# Shaping a nanobody against a bacterial glutathione S-transferase family protein

The surface under study lies in the N-terminal part of a glutathione S-transferase family protein from Gammaproteobacteria. It consists of the ends of two helices, the loops that follow them and the first residues of the chain. The binder is a 118-residue nanobody, which covers this patch with its three CDR loops and part of its framework. The structures and outcomes described here are all computed, so every effect on binding is a prediction rather than a measurement.

Target sequence: MSPLKIFGMSKSRTFRVLWMVEELGIEYEHIPVEIGDQGTGSAEFLSINPNGRIPAIQDGELTLFESMAINLYLARKYPGRMMPDNLEDEARVVQWSFCVVNELEPGLLTLLRHRATYPEDQRDPQLADTTERELARPLAVLDQALTGKSYLVGEHFSAADLNVASVMAWAKASKVDFRAFPHVAAWMEQCLGRPASRAARR

Starting nanobody: EVQLVESGGGLVQPGGSLRLSCAASDYTLSNANVGWYRQAPGKGREFVAAINAKDQTDYADSVKGRFTISRDNSKNTVYLQMNSLRAEDTAVYYCAAYIRTEKSRTYWGQGTQVTVSS

Computed backbone of the complex, before any changes:
């Protein structure tokens, strides 16, 4: 019987799914797919994800893309605490998963590109600085939500923390200033320092 | 067809102990992710304990230190040892296990009643 297949590369959004399966302690097969015409643009990969983006999974007959949807699926599939056991907290897990990709990820990707991954002659430092200032509102929302709490939802680490922190990893790589967001800073360190997160980066 | 069967429930006095068992028909629990959940009257189902394929364990705060989940591969059984039982532990206890079959999914037992009463 074939294990869960995860398509992507660890230095991409695929990290989010690799982290989830390491937290769940399940058997999986990581199938490397590079960004580009021979990887994500290939006819073979487009039959798995027609958007041509990683990550994607194959789980028996199910193919699924969107890192947040994949992680919500995995968190519910297996016994454990990655998905809360009551409807209201489940809704909050979904809320944070949408929030991070809508309110934080676009600006964080811009920062990552213009401070770390683009060639220096293609970087726009003024755009990066403006983008960081614009991220202050969603970062303040996250910081306030973490005030007096160790986790975003409930009393233990869940898919909400994993999904949000996996996106926030780009903020660390982009040298975002967290002095105004001390609860985010502390929470990020604990989340990204988990053994499963470290295993997923390799 | 996979069937999970819980056993070992019953009536016990506060401070007492019980050991619940979860067994699967015709399928192994050796590498399964297995969880115990409970549901008290008028309440939602809540997480109690879990053991994953790597034998890492997790516990709800309300039972940590009192309950122990374990696996015995020679008997194809997962156990929940419940010590120092309290009235608030009274519930129907369910085993849930992810089992790889033609339709790999998490399966649930019918539950076993635990009643803690003086």
């Amino acid at each position: 019987m074939s294990p869960l297949k995860i398509f992507g590369m660890s230095k991409s959004r695929t990290f989010r799914v690799l982290w989830m399966v390491e937290e769940l302690g399940i058997e999986y097969e990581h199938i490397p797919v590079e960004i580009g015409d021979q990887g994500t643009g290939s006819a073979e990969f487009l039959s798995i994800n027609p958007n041509g983006r990683i990550p994607a999974i194959q789980d028996g007959e199910l193919t699924l893309f969107e890192s947040m949807a994949i992680n919500l699926y995995l968190a519910r599939k297996y016994p454990g605490r990655m998905m809360p056991d009551n409807l209201e907290d489940e809704a909050r897990v979904v809320q944070w998963s949408f929030c991070v990709v809508n309110e934080l990820e676009p600006g964080l990707l811009t920062l990552l590109r213009h401070r770390a991954t683009y060639p220096e002659d293609q970087r726009d430092p003024q755009l990066a600085d403006t983008t960081e200032r614009e991220l202050a509102r969603p970062l303040a929302v996250l910081d306030q939500a973490l005030t007096g709490k160790s986790y975003l939802v409930g009393e233990h680490f869940s898919a909400a923390d994993l999904n949000v922190a996996s996106v926030m990893a780009w903020a660390k790589a982009s040298k975002v200033d967290f002095r105004a967001f001390p609860h985010v800073a502390a929470w990020m360190e604990q989340c990204l320092g988990r053994p499963a997160s470290r295993a997923a980066r390799r | 067809e996979v069937q999970l069967v819980e056993s070992g429930g019953g009536l016990v006095q506060p401070g007492g102990s019980l050991r619940l068992s979860c067994a699967a028909s015709d399928y192994t629990l050796s590498n399964a992710n297995v969880g115990w959940y409970r549901q008290a009257p008028g309440k939602g189902r809540e997480f109690v304990a879990a053991i994953n394929a790597k034998d890492q364990t997790d516990y709800a705060d309300s039972v940590k230190g009192r309950f122990t989940i374990s696996r015995d591969n020679s008997k194809n059984t997962v156990y929940l040892q419940m010590n120092s039982l309290r009235a608030e532990d009274t519930a129907v206890y369910y085993c849930a296990a992810y089992i790889r079959t033609e339709k790999s999914r998490t399966y649930w037992g019918q539950g076993t009643q635990v009643t803690v009463s003086s």

Numbering runs sequentially along each chain and follows no antibody scheme. In the starting model, the nanobody's N33, N52 and K54 meet the target between E22 and G25. Its Y37, F47, D58, Y59, Y98 and T106 lie along target K77 to R81, and its R100 reaches target M1 and S2. Each variant is built on, and compared with, the working design, meaning the highest-ranked sequence up to that point.

## Around the target's K77–R81 segment

G35→S + T101→Y is predicted to destabilize the complex severely. In the starting design, G35 of CDR1 only grazes target P79, and T101 of CDR3 only grazes target M1. The variant yields no reliable binding mode, so its contacts cannot be read. Both edits add bulk next to the target, which may cause crowding, but their effects cannot be separated. Neither is kept.

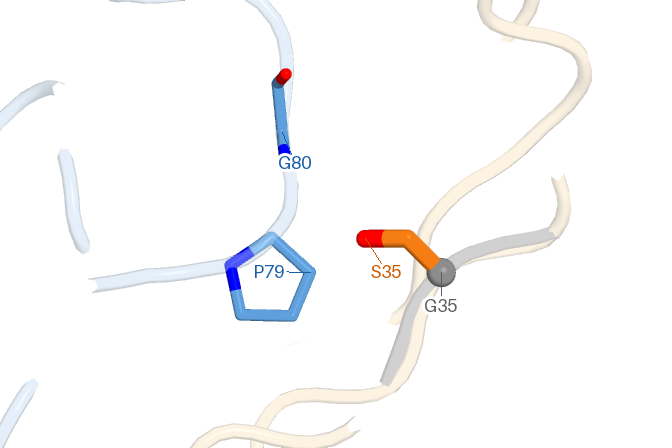
G35→S overlaid on the earlier pose near target P79 and G80, with the old side chain in gray, the new one in orange and target residues in blue. Dashes in these pictures mark polar contacts in a single prediction; the text counts only contacts that most of the models share.

With N33→M + T106→E, predicted binding is essentially unchanged. The geometry, however, is different. Originally N33 in CDR1 hydrogen-bonds to the backbone of target L24 and rests against Y78, while T106 in CDR3 hydrogen-bonds to the backbone of target K77 and touches P79. In the new pose, M33 lies against target P195, R198 and A199, and E106 contacts target P195 while sitting near the like charge of E23. The similar rank therefore does not show that the original site tolerates these side chains. The starting sequence remains the working design.

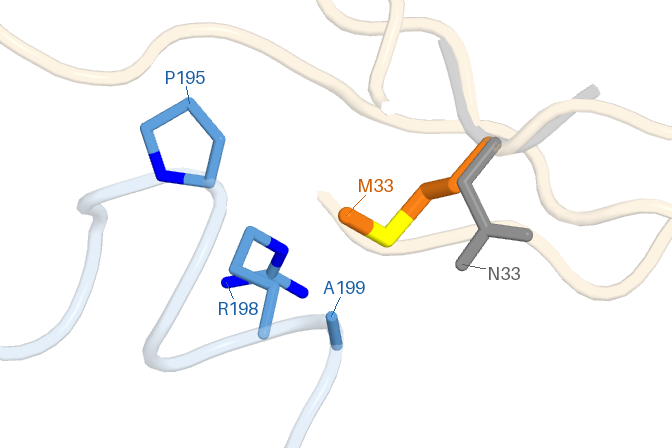
N33→M beside target P195, R198 and A199, with the old binder overlaid on the new pose.

D58→N + T106→V ranks far lower. No dependable pose emerges, although both replacements closely match the original shapes. Asparagine lacks the charge with which D58 of CDR2 forms a salt bridge to target R81, and valine lacks the hydroxyl that threonine can offer to the backbone of target K77. Either loss could be responsible, and the pair is discarded.

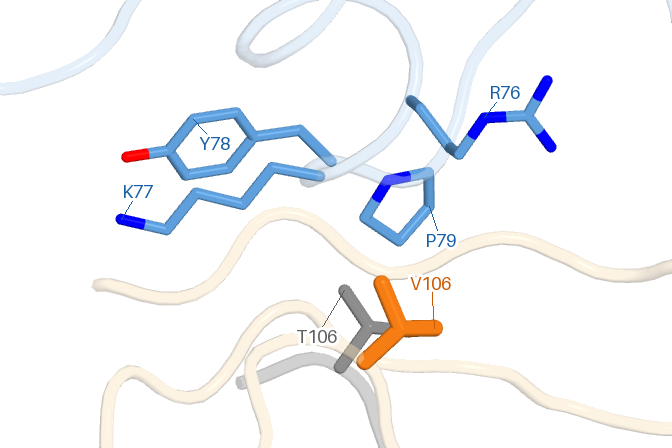
T106→V overlaid on the earlier pose, next to target R76, K77, Y78 and P79.

## CDR1 and the base of CDR3

T28→S leaves predicted binding about where it was. This CDR1 position makes no consistent contact with the target as either residue, so removing a methyl group probably matters little. Elsewhere, the nanobody's N52 gains a contact with target L24, with no evident benefit. The edit is not carried forward.

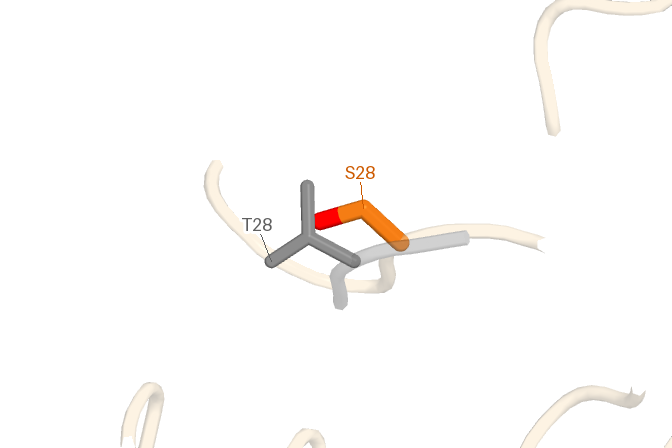
T28→S, with no target residue close enough to be drawn.

Y98→R is predicted to weaken binding sharply. Y98, near the start of CDR3, hydrogen-bonds to target K77 and lies against both K77 and Y78, whereas the arginine variant cannot be placed with confidence. A plausible reading is that a flexible, positively charged side chain is a poor substitute for a ring here, particularly beside a lysine. Tyrosine stays in the working design.

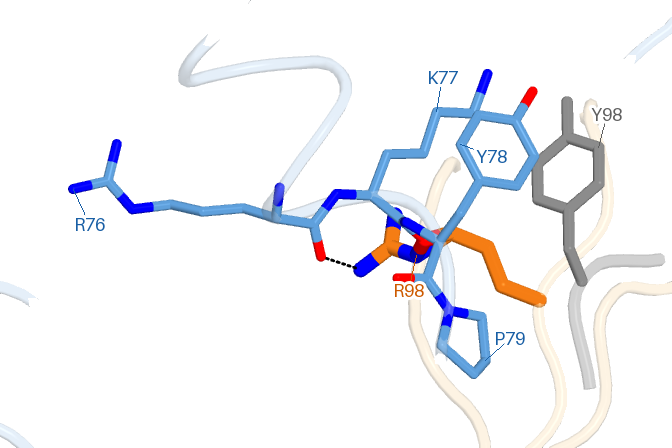
Y98→R alongside target R76, K77, Y78 and P79.

For N31→G, the rank hardly moves. Neither asparagine nor glycine at this CDR1 position engages the target steadily, which suggests that the side chain is dispensable. Framework residue Y37 picks up a contact with target D85, but the working design stays as it is.

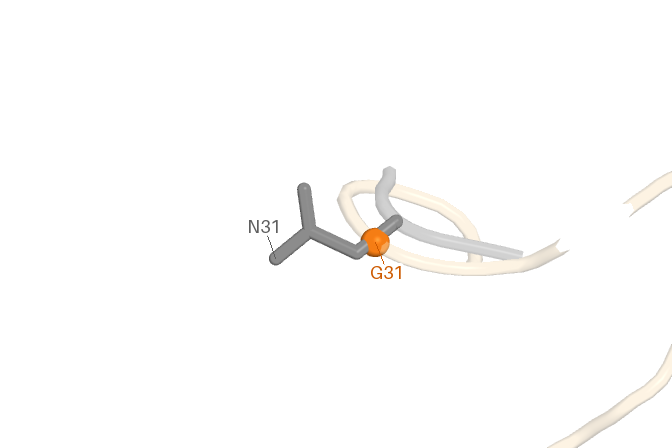
N31→G, which has no target residue near enough to show.

G35→P ranks far below the working design. The light contact between G35 and target P79 gives way to a model with no trustworthy pose. Proline adds bulk, removes a backbone NH and restricts the chain, so it may crowd the target or distort the nanobody's own strand. Since this edit stands alone, it shows that a position with little contact can still be sensitive. Glycine is retained.

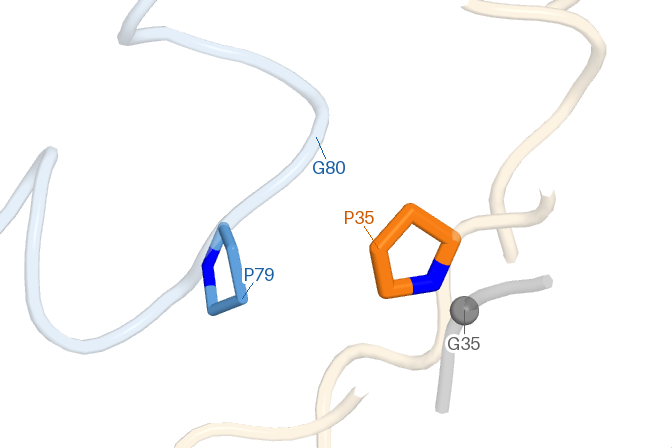
G35→P facing target P79 and G80.

N31→G + Y98→P is predicted to stabilize the complex. Position 31 still has no steady contact. P98 gives up the tyrosine's hydrogen bond to target K77, but keeps the packing against K77 and Y78 and extends it to P79. Framework D61 also gains a salt bridge with target R81. Because N31→G alone was neutral, the proline is the likely source of the gain, perhaps because its compact ring lets the nanobody settle closely against this segment. Both edits enter the working design.

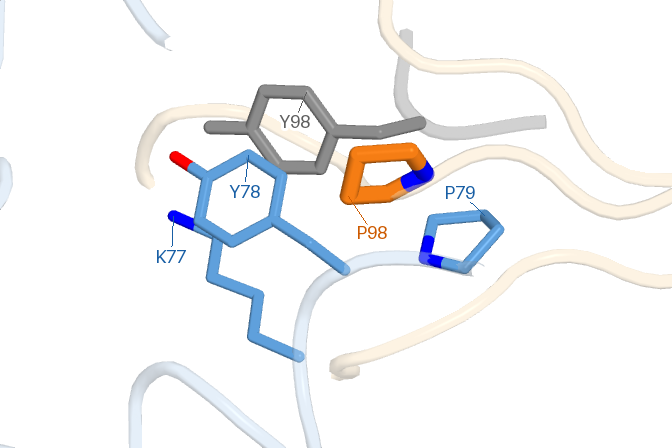
Y98→P with target K77, Y78 and P79.

I99→L improves predicted binding. Neither side chain at this CDR3 position touches the target consistently, so direct contact does not explain the result. The changes appear further along the loop, where R100 gains a salt bridge to target E27 and S104 comes to rest on target D59. Moving the side-chain branch away from the backbone may allow CDR3 to adopt a better-fitting shape. L99 is carried forward.

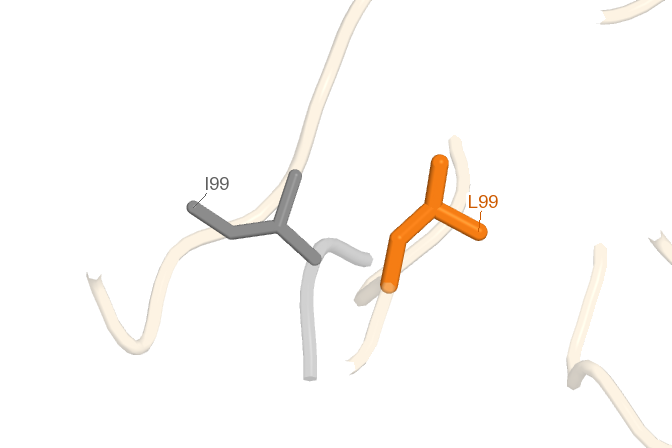
I99→L, with no target residue within drawing range.

## Beside the target's L24–G25 turn

With N52→Y + T106→Y, predicted binding is greatly reduced. In the working design, N52 of CDR2 sits against target G25 and T106 hydrogen-bonds to the backbone of target K77. The double tyrosine variant has no convincing pose. Large rings may not fit where short side chains approach the target's main chain, though the fault could lie at either position. Both edits are dropped.

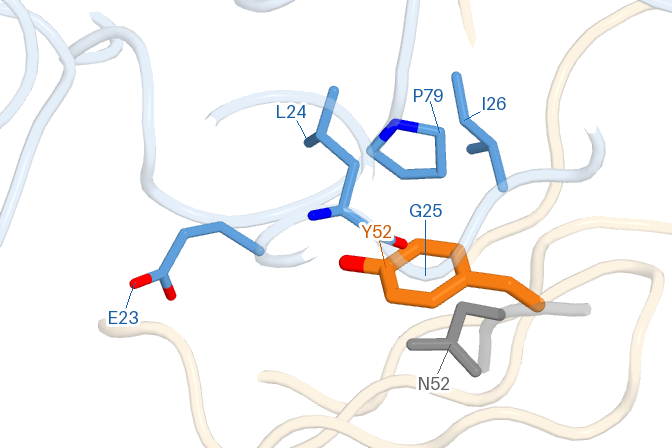
N52→Y near target E23, L24, G25, I26 and P79.

N33→L + Q56→Y is predicted to destabilize the complex strongly. Again the pose is too uncertain to interpret. Leucine is close to asparagine in size but cannot supply a side-chain hydrogen bond to the backbone of target L24. Tyrosine places a ring in CDR2 where Q56 only brushed target G25. Lost polarity and added bulk are both possible causes, and the variant is set aside.

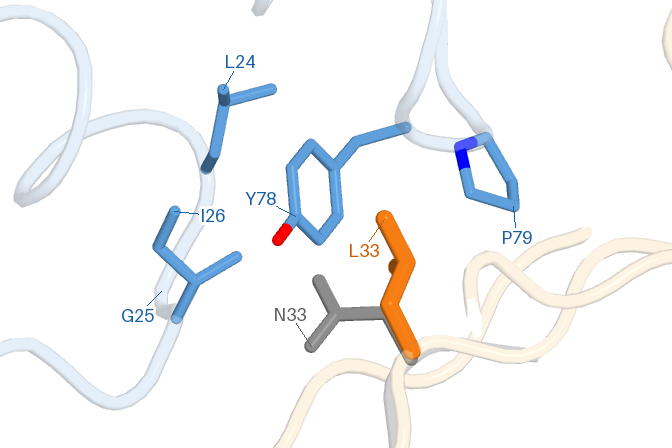
N33→L overlaid on the earlier pose among target L24, G25, I26, Y78 and P79.

N33→P ranks lower. P33 preserves the contact with target Y78 and adds one with P79, but the hydrogen bond to the backbone of target L24 disappears. Extra nonpolar contact apparently does not repay that loss, although proline's backbone constraint may also contribute. The working design keeps N33.

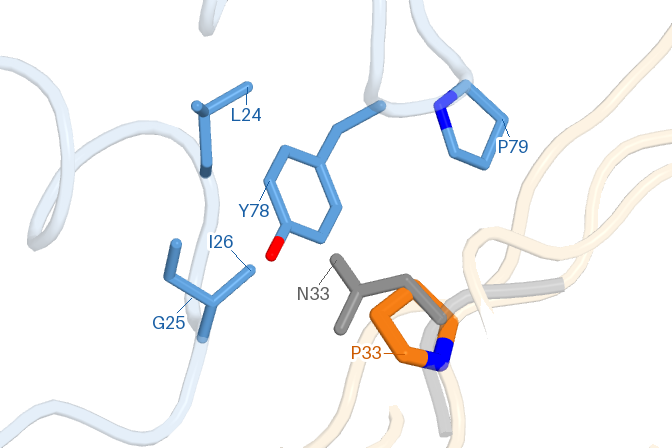
N33→P with target L24, G25, I26, Y78 and P79.

## CDR3 and its neighbors at the interface

P98→F is predicted to weaken binding substantially. Phenylalanine still lies against target K77 and Y78 but lacks the proline's contact with P79. The nanobody's Y37 and A50 also lose their packing on target P79, and its D61 loses the salt bridge to target R81. These wider losses suggest that the larger side chain holds the nanobody away from the segment, consistent with the earlier preference for proline over tyrosine. P98 is retained.

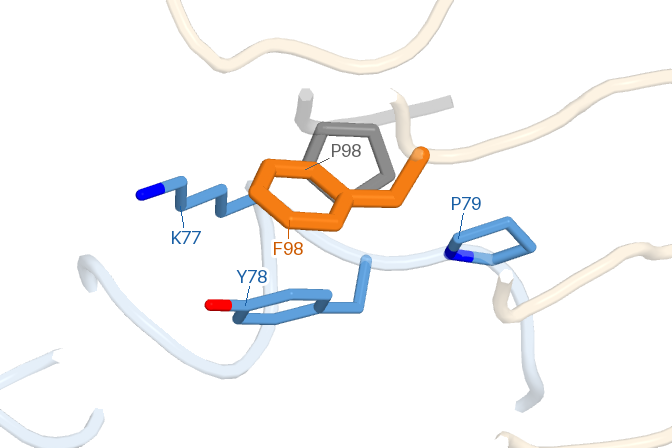
P98→F against target K77, Y78 and P79.

Y59→S + E102→P + R105→K is predicted to strengthen binding. In CDR3, E102 had placed a negative charge close to target E61. P102 removes that charge, packs against target M1 and E61, and forms a main-chain hydrogen bond with the backbone of E61. In CDR2, the backbone hydrogen bond from Y59 to target R81 fades to a glancing contact with S59. Position 105 only skims target K77 as either arginine or lysine. Relief of charge repulsion is an attractive explanation, but no variant isolates it. All three edits join the working design.

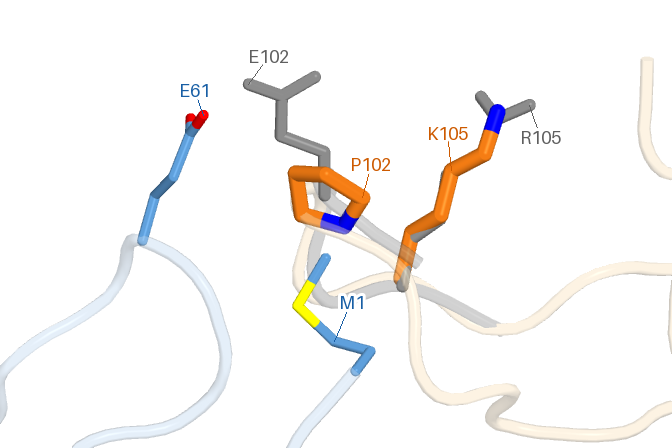
E102→P and R105→K, with target M1 and E61.

N33→F + G35→A + T101→Y ranks much lower. F33 packs on target Y78 and P79 but, like P33, makes no hydrogen bond to L24. A35 touches target P79 as lightly as glycine did, and Y101 keeps a faint contact with target M1 while losing the one with G60. Elsewhere, F47 loses its backbone hydrogen bond to target D85, A50 its packing on target P79, and R100 its salt bridge to target E27. The added bulk may shift the whole interface, though no single edit can be blamed, and none is adopted.

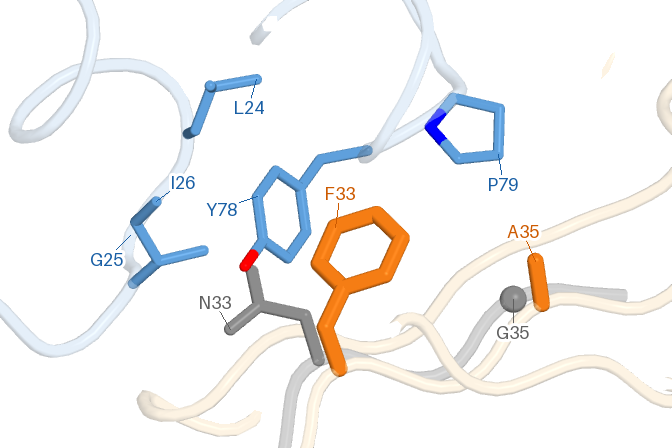
N33→F and G35→A near target L24, G25, I26, Y78 and P79.

## The resulting complex

The highest-ranked design carries N31→G + Y59→S + Y98→P + I99→L + E102→P + R105→K. It ranks far above the starting nanobody, and its interface is predicted with confidence.

Final nanobody: EVQLVESGGGLVQPGGSLRLSCAASDYTLSGANVGWYRQAPGKGREFVAAINAKDQTDSADSVKGRFTISRDNSKNTVYLQMNSLRAEDTAVYYCAAPLRTPKSKTYWGQGTQVTVSS

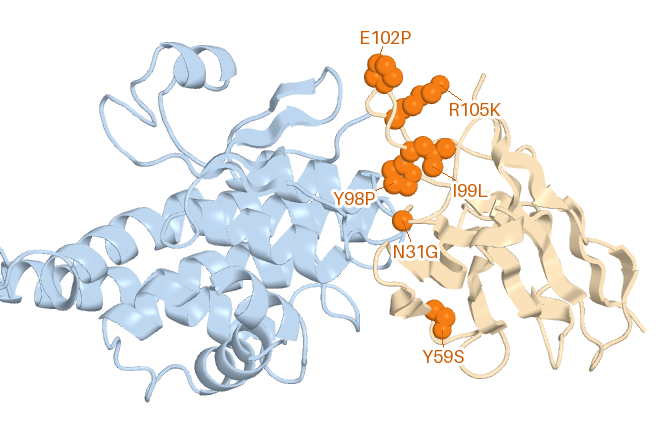
The whole final complex, with the target in pale blue, the nanobody in pale orange and the side chains that differ from the start as orange spheres.

## What this surface asks of a binder

The predictions favor a close fit around target K77, Y78 and P79. Proline at binder position 98 suits this segment better than the aromatic or basic residues tried, and the binder's Y37 and A50 complete the packing on P79. Binder position 33 favors asparagine, which reaches the backbone of target L24 as none of its nonpolar replacements is seen to do. Glycine at 35 and the short polar side chains at 52 and 106 are the safer choices, though most edits there came in combination.

Complementary charges surround this center in the final model. Binder D58 and D61 pair with target R81, while binder K54, R100 and K103 pair with target E22, E27 and E61, respectively. Within CDR3, the predictions favor leucine at 99 and, with less certainty, an uncharged proline at 102. Binder positions 28 and 31 appear tolerant of smaller residues.

The modeled results argue against large side chains at binder position 98, proline at 35 and the loss of hydrogen bonding at 33. More tentatively, they discourage added aromatic bulk at the edges of the interface and an acidic side chain facing target E61.